# Side-chain swaps in a minibinder for an archaeal glutaredoxin

A phenylalanine in the Cys-Pro-Phe-Cys motif marks this site on the target, a glutaredoxin family protein from Archaea. The binder is an 88-residue helical miniprotein. All structures and binding outcomes here come from computation, not measurement.

Target sequence: MRFVLYQMETCPFCKHFRRMFFRDVPDGETVMLSGHEDPGWIEYSLDYVPTVIAYDEEGREADRLGAERLVGINRDRWEEWKDRVMKES

Starting binder: GPASEALRLALALFYGSPDPSEMPPPEVARKIRRFLEDALREDPREEVMQDFEDMLREARKYLSEEEVRELREMIERLFDEVVRRLSQ

Modelled complex:
Amino acid sequence: MRFVLYQMETCPFCKHFRRMFFRDVPDGETVMLSGHEDPGWIEYSLDYVPTVIAYDEEGREADRLGAERLVGINRDRWEEWKDRVMKES
Amino acid sequence: GPASEALRLALALFYGSPDPSEMPPPEVARKIRRFLEDALREDPREEVMQDFEDMLREARKYLSEEEVRELREMIERLFDEVVRRLSQ
Repeated sequence: MRFVLYQMETCPFCKHFRRMFFRDVPDGETVMLSGHEDPGWIEYSLDYVPTVIAYDEEGREADRLGAERLVGINRDRWEEWKDRVMKES
Repeated sequence: GPASEALRLALALFYGSPDPSEMPPPEVARKIRRFLEDALREDPREEVMQDFEDMLREARKYLSEEEVRELREMIERLFDEVVRRLSQ
């Protein structure tokens, strides 16, 4: 399973989650959206950032965890989701 | 009030939604409080505040000085409130 974090540079919720993400997935990947006009919002079907997408070995999206608006992604949601994704792989 | 409106505008610009959405001012404060409670368990106070300082600096490109001042004051109030609660 490969994890990719989609984020924005100036988003405080992204800055917080990014630190948590890399502590748990030190070889994780990240994609920086340049702003609200970035085509990545449509390309990756993003509603909010931060968003983490898990990709299988064929590069297909297996699951995703999106931020709760104004709250981001907290440790409980991250750990519960990650454990579920890892168990199903 | 004006601080709540400035917070909504900053979030529309920087939180990472392509579509701004309306949220009642008390709900906005409640959600940021929840974020701060979670974040301050994970990270030093200075790092969490710096994340908002970076947002405030960028917000000056889009918001009036009054709006930015009110947004900063609201964030600082919420921050102090959460720190006080966590120290009890």

That phenylalanine, the target's Phe13, shares a helical face with Pro12, Lys15, His16, Arg19 and Arg23, and a nearby loop presents Arg69, Leu70 and Val71. Every swap is in the binder, and each variant is compared with the parent, the best design so far.

## 1. L13A and D38E

In the binder, Leu13 (helix 1) hydrogen-bonds through its backbone to the target's His36, and Asp38 (helix 2) hydrogen-bonds to the target's Asn74. Is this variant an upgrade or a downgrade?

Prediction: A large downgrade, with no reliable bound structure. Alanine may loosen the helix packing, or glutamate may overshoot Asn74; the effects cannot be separated.

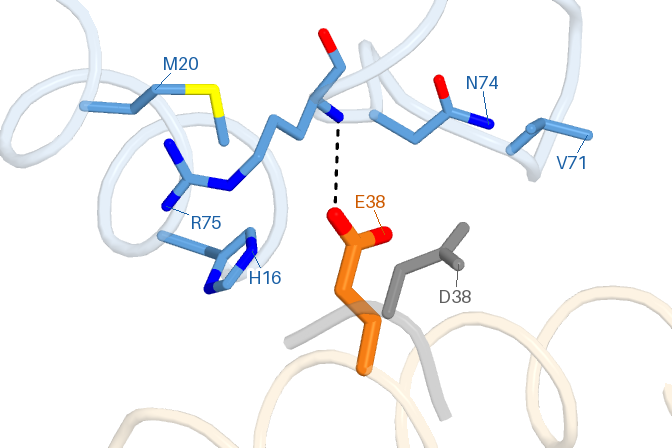
D38E near the target's Asn74 and Arg75, with the old side chain gray, the new one orange and target residues blue. In every panel, a dashed line is a polar contact in that particular model; the text counts only contacts that most of the models share.

## 2. A39P

The binder's Ala39, in helix 2, rests against the target's His16. Does proline make a stronger binder or a weaker one?

Prediction: A far weaker one, with no convincing placement on the target. Proline lacks a backbone NH and probably distorts the helix where it meets His16.

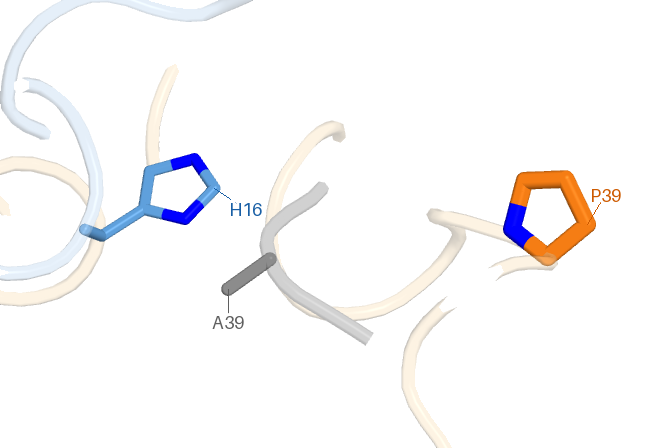
A39P, overlaid on the parent's pose, beside the target's His16.

## 3. I32F and D43E

The binder's Ile32, in helix 2, touches the target's Phe13. Its loop residue Asp43 hydrogen-bonds to the target's His16 and forms salt bridges with Arg19 and Arg23. What's the verdict on these swaps?

Prediction: Strongly unfavourable, and the binding mode becomes uncertain. Both swaps enlarge a side chain, so either could spoil a close fit.

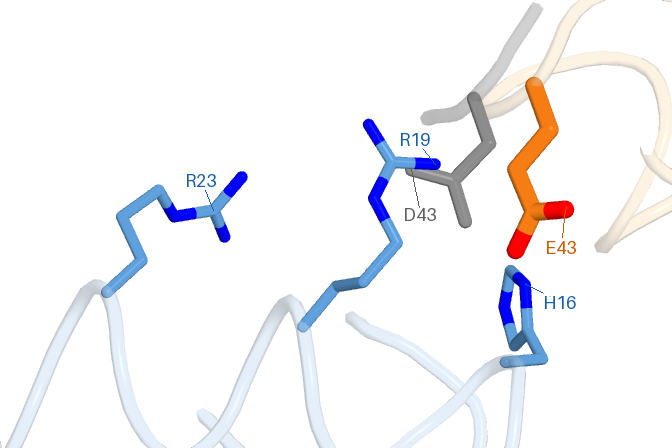
D43E with the target's His16, Arg19 and Arg23.

## 4. K31V and R34L

On binder helix 2, Lys31 pairs with the target's Glu68 and lies against Leu70 and Val71, while Arg34 only grazes Val71. Should we expect these swaps to improve the binder?

Prediction: No, expect no meaningful change, so the parent stays. The binder shifts: Val31 meets the target's Phe13 and Leu70, Leu34 has no lasting contact, and the binder's Phe35 reaches the target's Pro12. New nonpolar contact may offset the lost salt bridge.

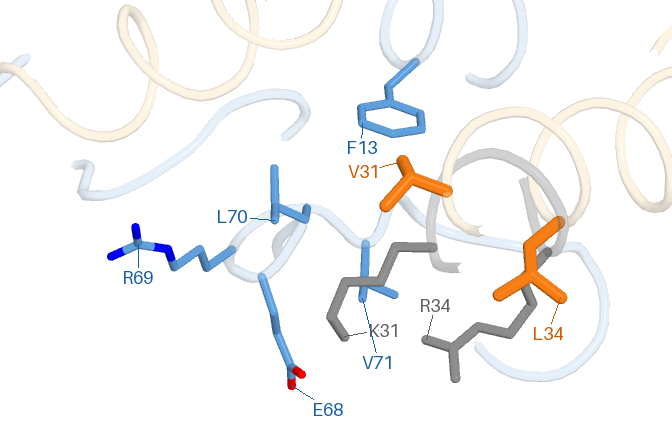
K31V and R34L near the target's Phe13, Glu68, Leu70 and Val71.

## 5. E42D and D43K

The binder's Glu42, in helix 2, touches the target's His16 and pairs with Arg75; Asp43 pairs with the target's Arg19 and Arg23. Say we engineer in both swaps: gain, loss or no real change?

Prediction: A large loss, leaving no dependable model of the complex. Lysine probably repels the arginines, and the shorter Asp42 may fall short of Arg75.

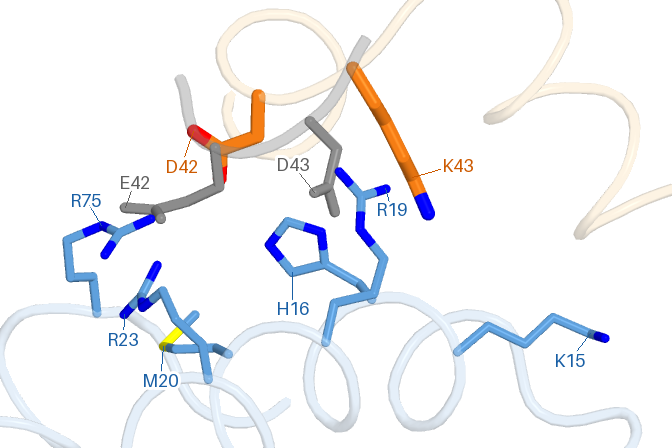
E42D and D43K with the target's His16, Arg19, Arg23 and Arg75.

## 6. E42L, D43E and M55L

The binder's Glu42 and Asp43 again face the target's arginines, while Met55, in helix 3, covers the target's Pro12. Gain, loss or no change?

Prediction: A heavy loss, with the docking unresolved. Leucine cannot form Glu42's salt bridge, a plausible cost, though any of the three swaps could be responsible.

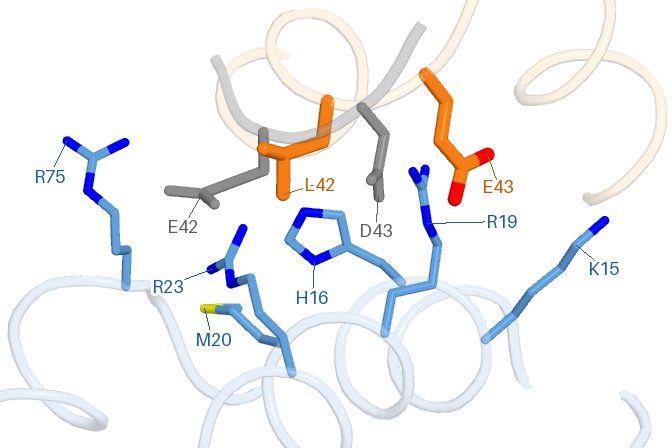
E42L and D43E with the target's His16, Arg19, Arg23 and Arg75.

## 7. I32L

The binder's Ile32 leans on the ring of the target's Phe13. Is leucine an upgrade or a downgrade?

Prediction: An upgrade, and this variant becomes the parent. Leu32 touches the same ring, so the contacts do not explain the gain. Leucine's greater preference for helices may help.

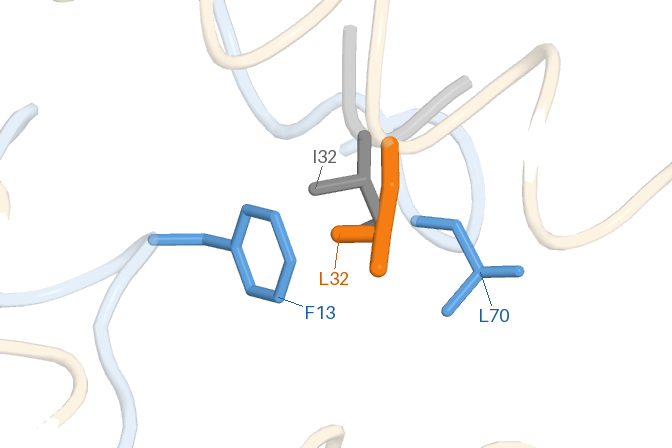
I32L beside the target's Phe13 and Leu70.

## 8. Y15Q

The binder's Tyr15, in helix 1, touches the target's Phe13 and Leu70 and hydrogen-bonds to the Leu70 backbone. Does glutamine make a stronger binder or a weaker one?

Prediction: A stronger one, and Y15Q is kept. Gln15 touches the target's Phe13 and Arg69, hydrogen-bonds to the backbone of Glu68 and Leu70, and pairs backbone to backbone with Val49. The binder's Ser17 trades contact with the target's Tyr48 for a backbone bond to Asp47. A slim amide, able to donate and accept hydrogen bonds, probably fits these loops better than a bulky ring.

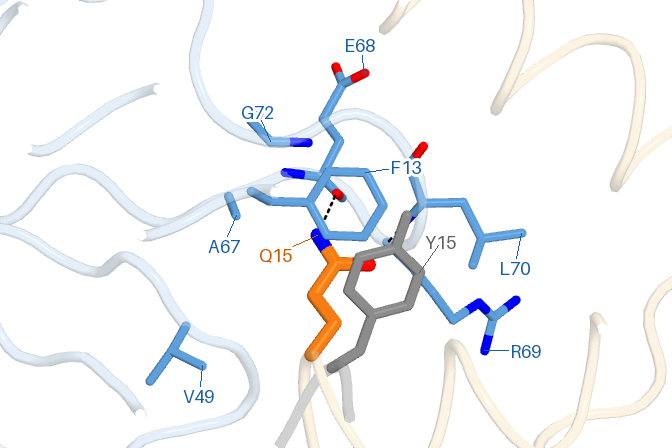
Y15Q among the target's Phe13, Val49, Glu68, Arg69 and Leu70.

## 9. F14Y, K31R and E47Q

The binder's Phe14 (helix 1) touches the target's Thr10, Lys31 lies along the target's Leu70 and Val71, and Glu47 (helix 3) forms a salt bridge with the target's Arg19. What's the verdict?

Prediction: Favourable; binding improves, and all three swaps carry forward. Tyr14 stays on Thr10, and Gln47 touches Arg19 without the salt bridge. Arg31 keeps its packing and adds a hydrogen bond to the target's Arg69 backbone. That bond may help, but no swap is isolated.

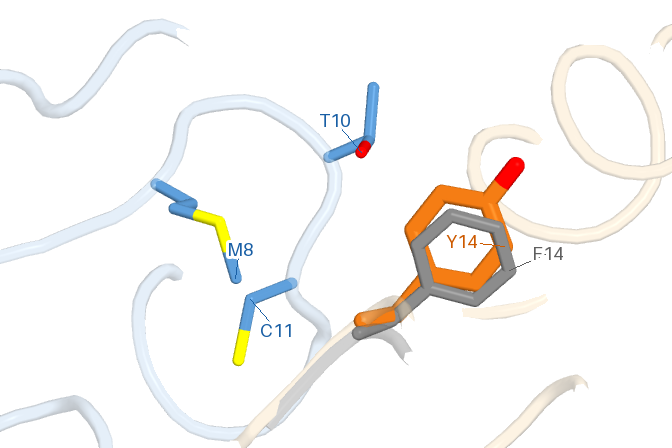
F14Y near the target's Met8, Thr10 and Cys11.

## 10. L11V and V28Q

The binder's Leu11 (helix 1) and Val28 (helix 2) both contact the target's Leu70. Should we expect these swaps to improve the binder?

Prediction: Yes, improvement is expected, and both join the parent. Val11 and Gln28 still meet Leu70, Val11 also touches the target's Arg69, and the binder's Leu7 now reaches Leu70. Together the swaps may let this loop settle more snugly.

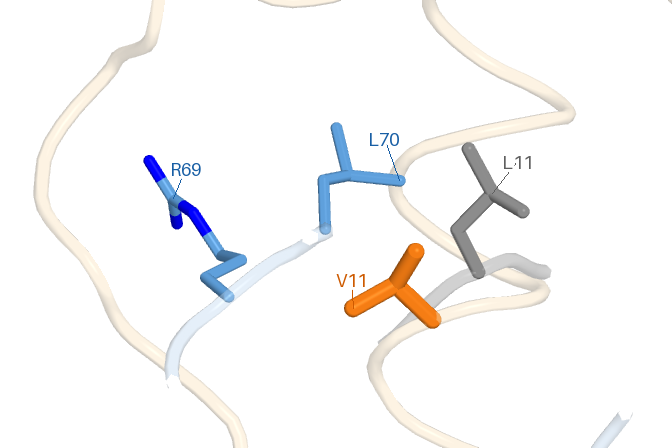
L11V beside the target's Arg69 and Leu70.

## 11. Q50R and E58D

On binder helix 3, Gln50 has no regular target partner, and Glu58 rests on the target's Thr10. Say we make both swaps: gain, loss or no real change?

Prediction: No real change, and the parent stands. Arg50 finds no stable partner, Asp58 only brushes Thr10, and the binder's Asp43 loses some packing against the target's Arg19. These contacts seem to contribute little.

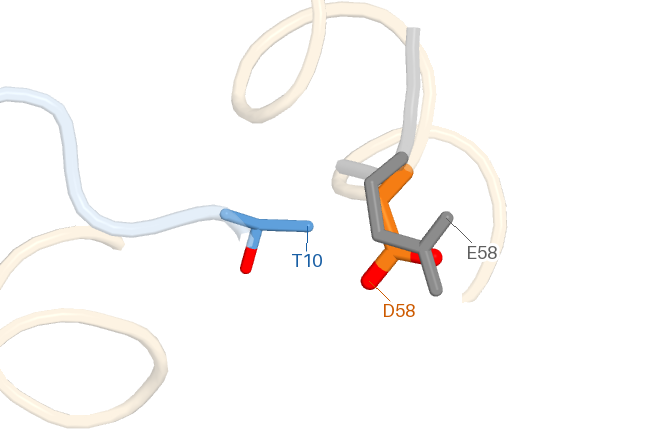
E58D beside the target's Thr10.

## 12. R31L, D43E and D51Y

The binder's Arg31 bonds to the target's Arg69 backbone, and Asp43 engages the target's His16, Arg19 and Arg23. Binder Asp51, in helix 3, touches the target's Pro12 and Lys15 and pairs with Arg19. Gain, loss or no change?

Prediction: A large loss. Leu31 touches Arg69 and Val71 but cannot make the hydrogen bond, and Glu43 keeps only the Arg19 salt bridge. Tyr51 adds contact with His16 but reduces its Arg19 pairing to a hydrogen bond. The binder's Asp38 also releases the target's Asn74. The thinner polar network probably outweighs new contacts from the binder's Gly16 and Ser17.

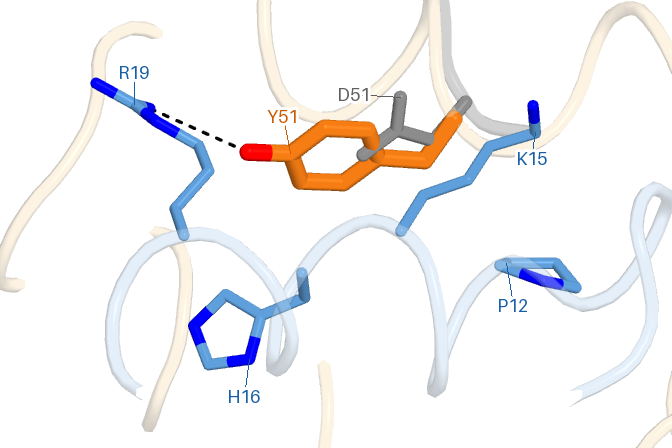
D51Y with the target's Pro12, Lys15, His16 and Arg19.

## 13. R85E

The binder's Arg85, in helix 4, makes no persistent contact with the target. Is reversing its charge an upgrade or a downgrade?

Prediction: Neither; a sideways move that is not kept. Glu85 is also off the interface, probably too distant for its charge to matter.

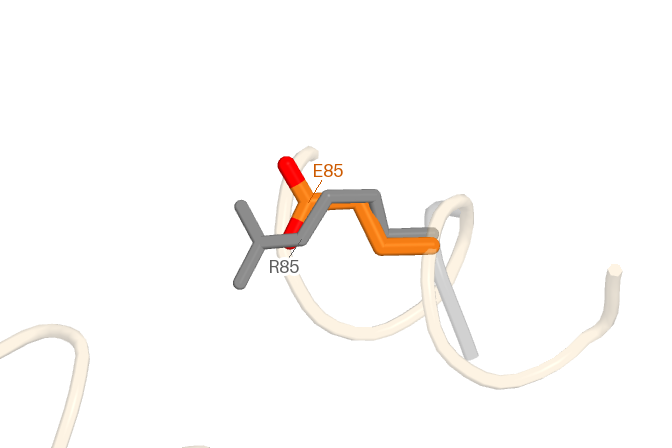
R85E, with no target residue close enough to draw.

## 14. A3V

The binder's Ala3, early in helix 1, has no consistent target contact. Does valine make a stronger binder or a weaker one?

Prediction: A weaker one. Val3 has no lasting partner either, so contacts offer no explanation. Valine's branched side chain may destabilize the start of the helix.

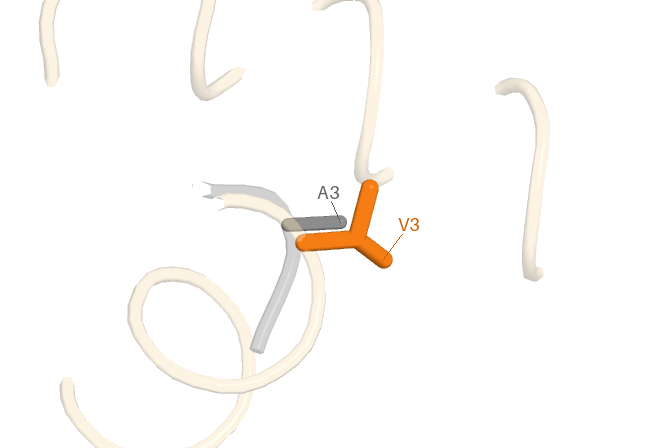
A3V, with no target residue in range.

## 15. Q47R

The binder's Gln47 lies against the target's Arg19. What's the verdict on arginine here?

Prediction: Strongly unfavourable, with no trustworthy bound arrangement. Both glutamate and glutamine are accommodated here, so the likely problem is a bulky positive group beside Arg19.

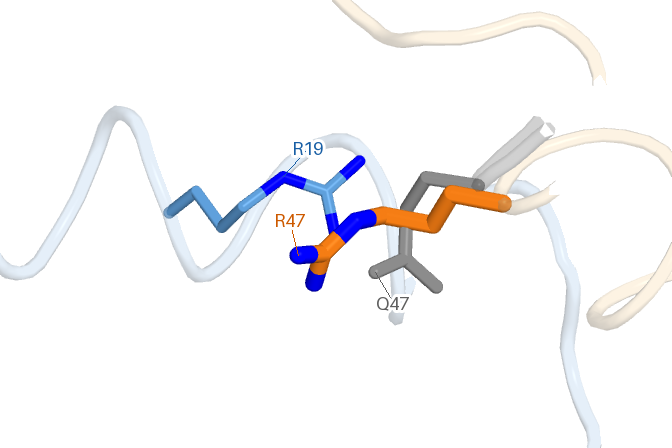
Q47R next to the target's Arg19.

## 16. D43M

The binder's Asp43 hydrogen-bonds to the target's His16 and bridges Arg19 and Arg23. Should we expect methionine to improve the binder?

Prediction: No, expect a steep decline, with no well-defined complex. Methionine cannot replace those polar bonds, and this lone swap shows that the position matters. Variants carrying glutamate or lysine here also fare badly, though alongside other swaps, suggesting that both charge and length count.

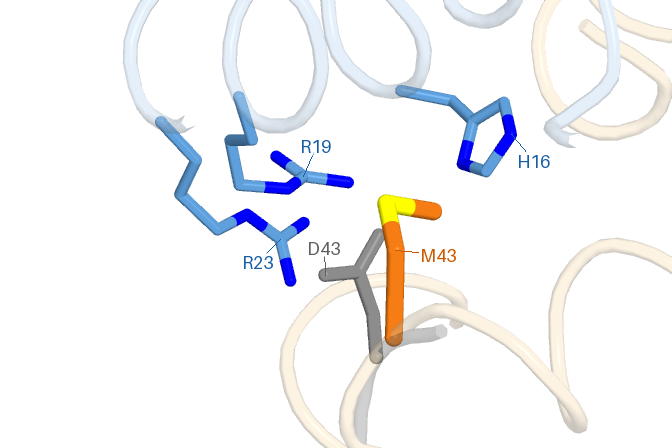
D43M, overlaid on the parent's pose, with the target's His16, Arg19 and Arg23.

## 17. E22Q, F35S and F52W

The binder's loop residue Glu22 skims the target's Arg69. Its Phe35 (helix 2) covers the target's Phe13 and His16, and its Phe52 (helix 3) meets the target's Pro12. Say we make all three swaps: gain, loss or no real change?

Prediction: A large loss, and the binder's position is left in doubt. Serine may leave a cavity and tryptophan may crowd Pro12, but no single swap can be blamed.

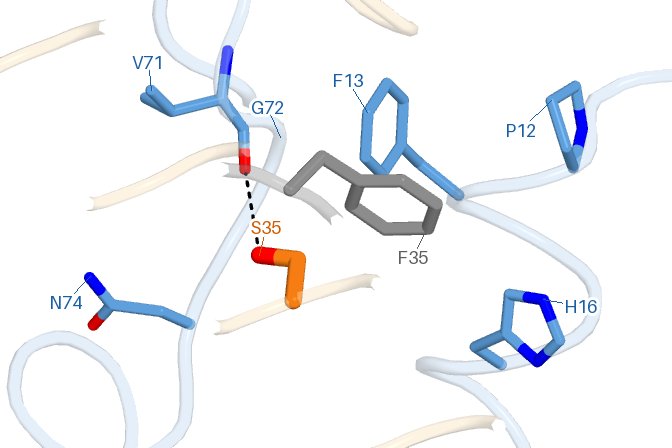
F35S near the target's Pro12, Phe13, His16 and Val71.

## What this target wants

The best design is variant 10, carrying L11V, F14Y, Y15Q, V28Q, K31R, I32L and E47Q. It is predicted to bind far better than the start, with a confidently modelled interface.

Final binder: GPASEALRLAVALYQGSPDPSEMPPPEQARRLRRFLEDALREDPREQVMQDFEDMLREARKYLSEEEVRELREMIERLFDEVVRRLSQ

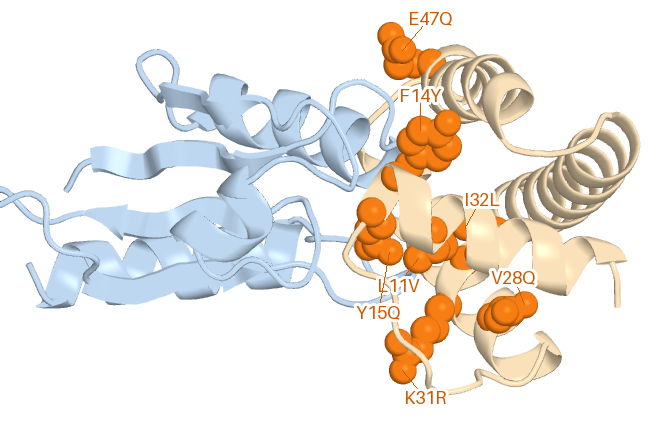
The final complex, with the target pale blue, the binder pale orange and side chains that differ from the start as orange spheres.

Facing the target's basic helix, the predictions favor aspartate at binder position 43 and an acidic or neutral polar residue at 47. The binder's Glu42, Asp51 and Asp54 supply further salt bridges, though none is tested alone.

Along the target's Glu68 to Val71 loop, they favor glutamine at binder position 15 to hydrogen-bond with the backbone. Binder Arg31, Val11 and Gln28 also fit around Leu70, each arriving with other swaps.

Over the target's Pro12, Phe13 and His16, the best model keeps nonpolar cover from the binder's Phe35, Ala39, Phe52 and Met55. Leucine is favored at binder position 32, although its Phe13 contact does not persist in the final model.

The predictions argue against replacing the binder's Asp43, placing positive charge beside the target's Arg19, or putting proline at binder position 39 or valine at 3.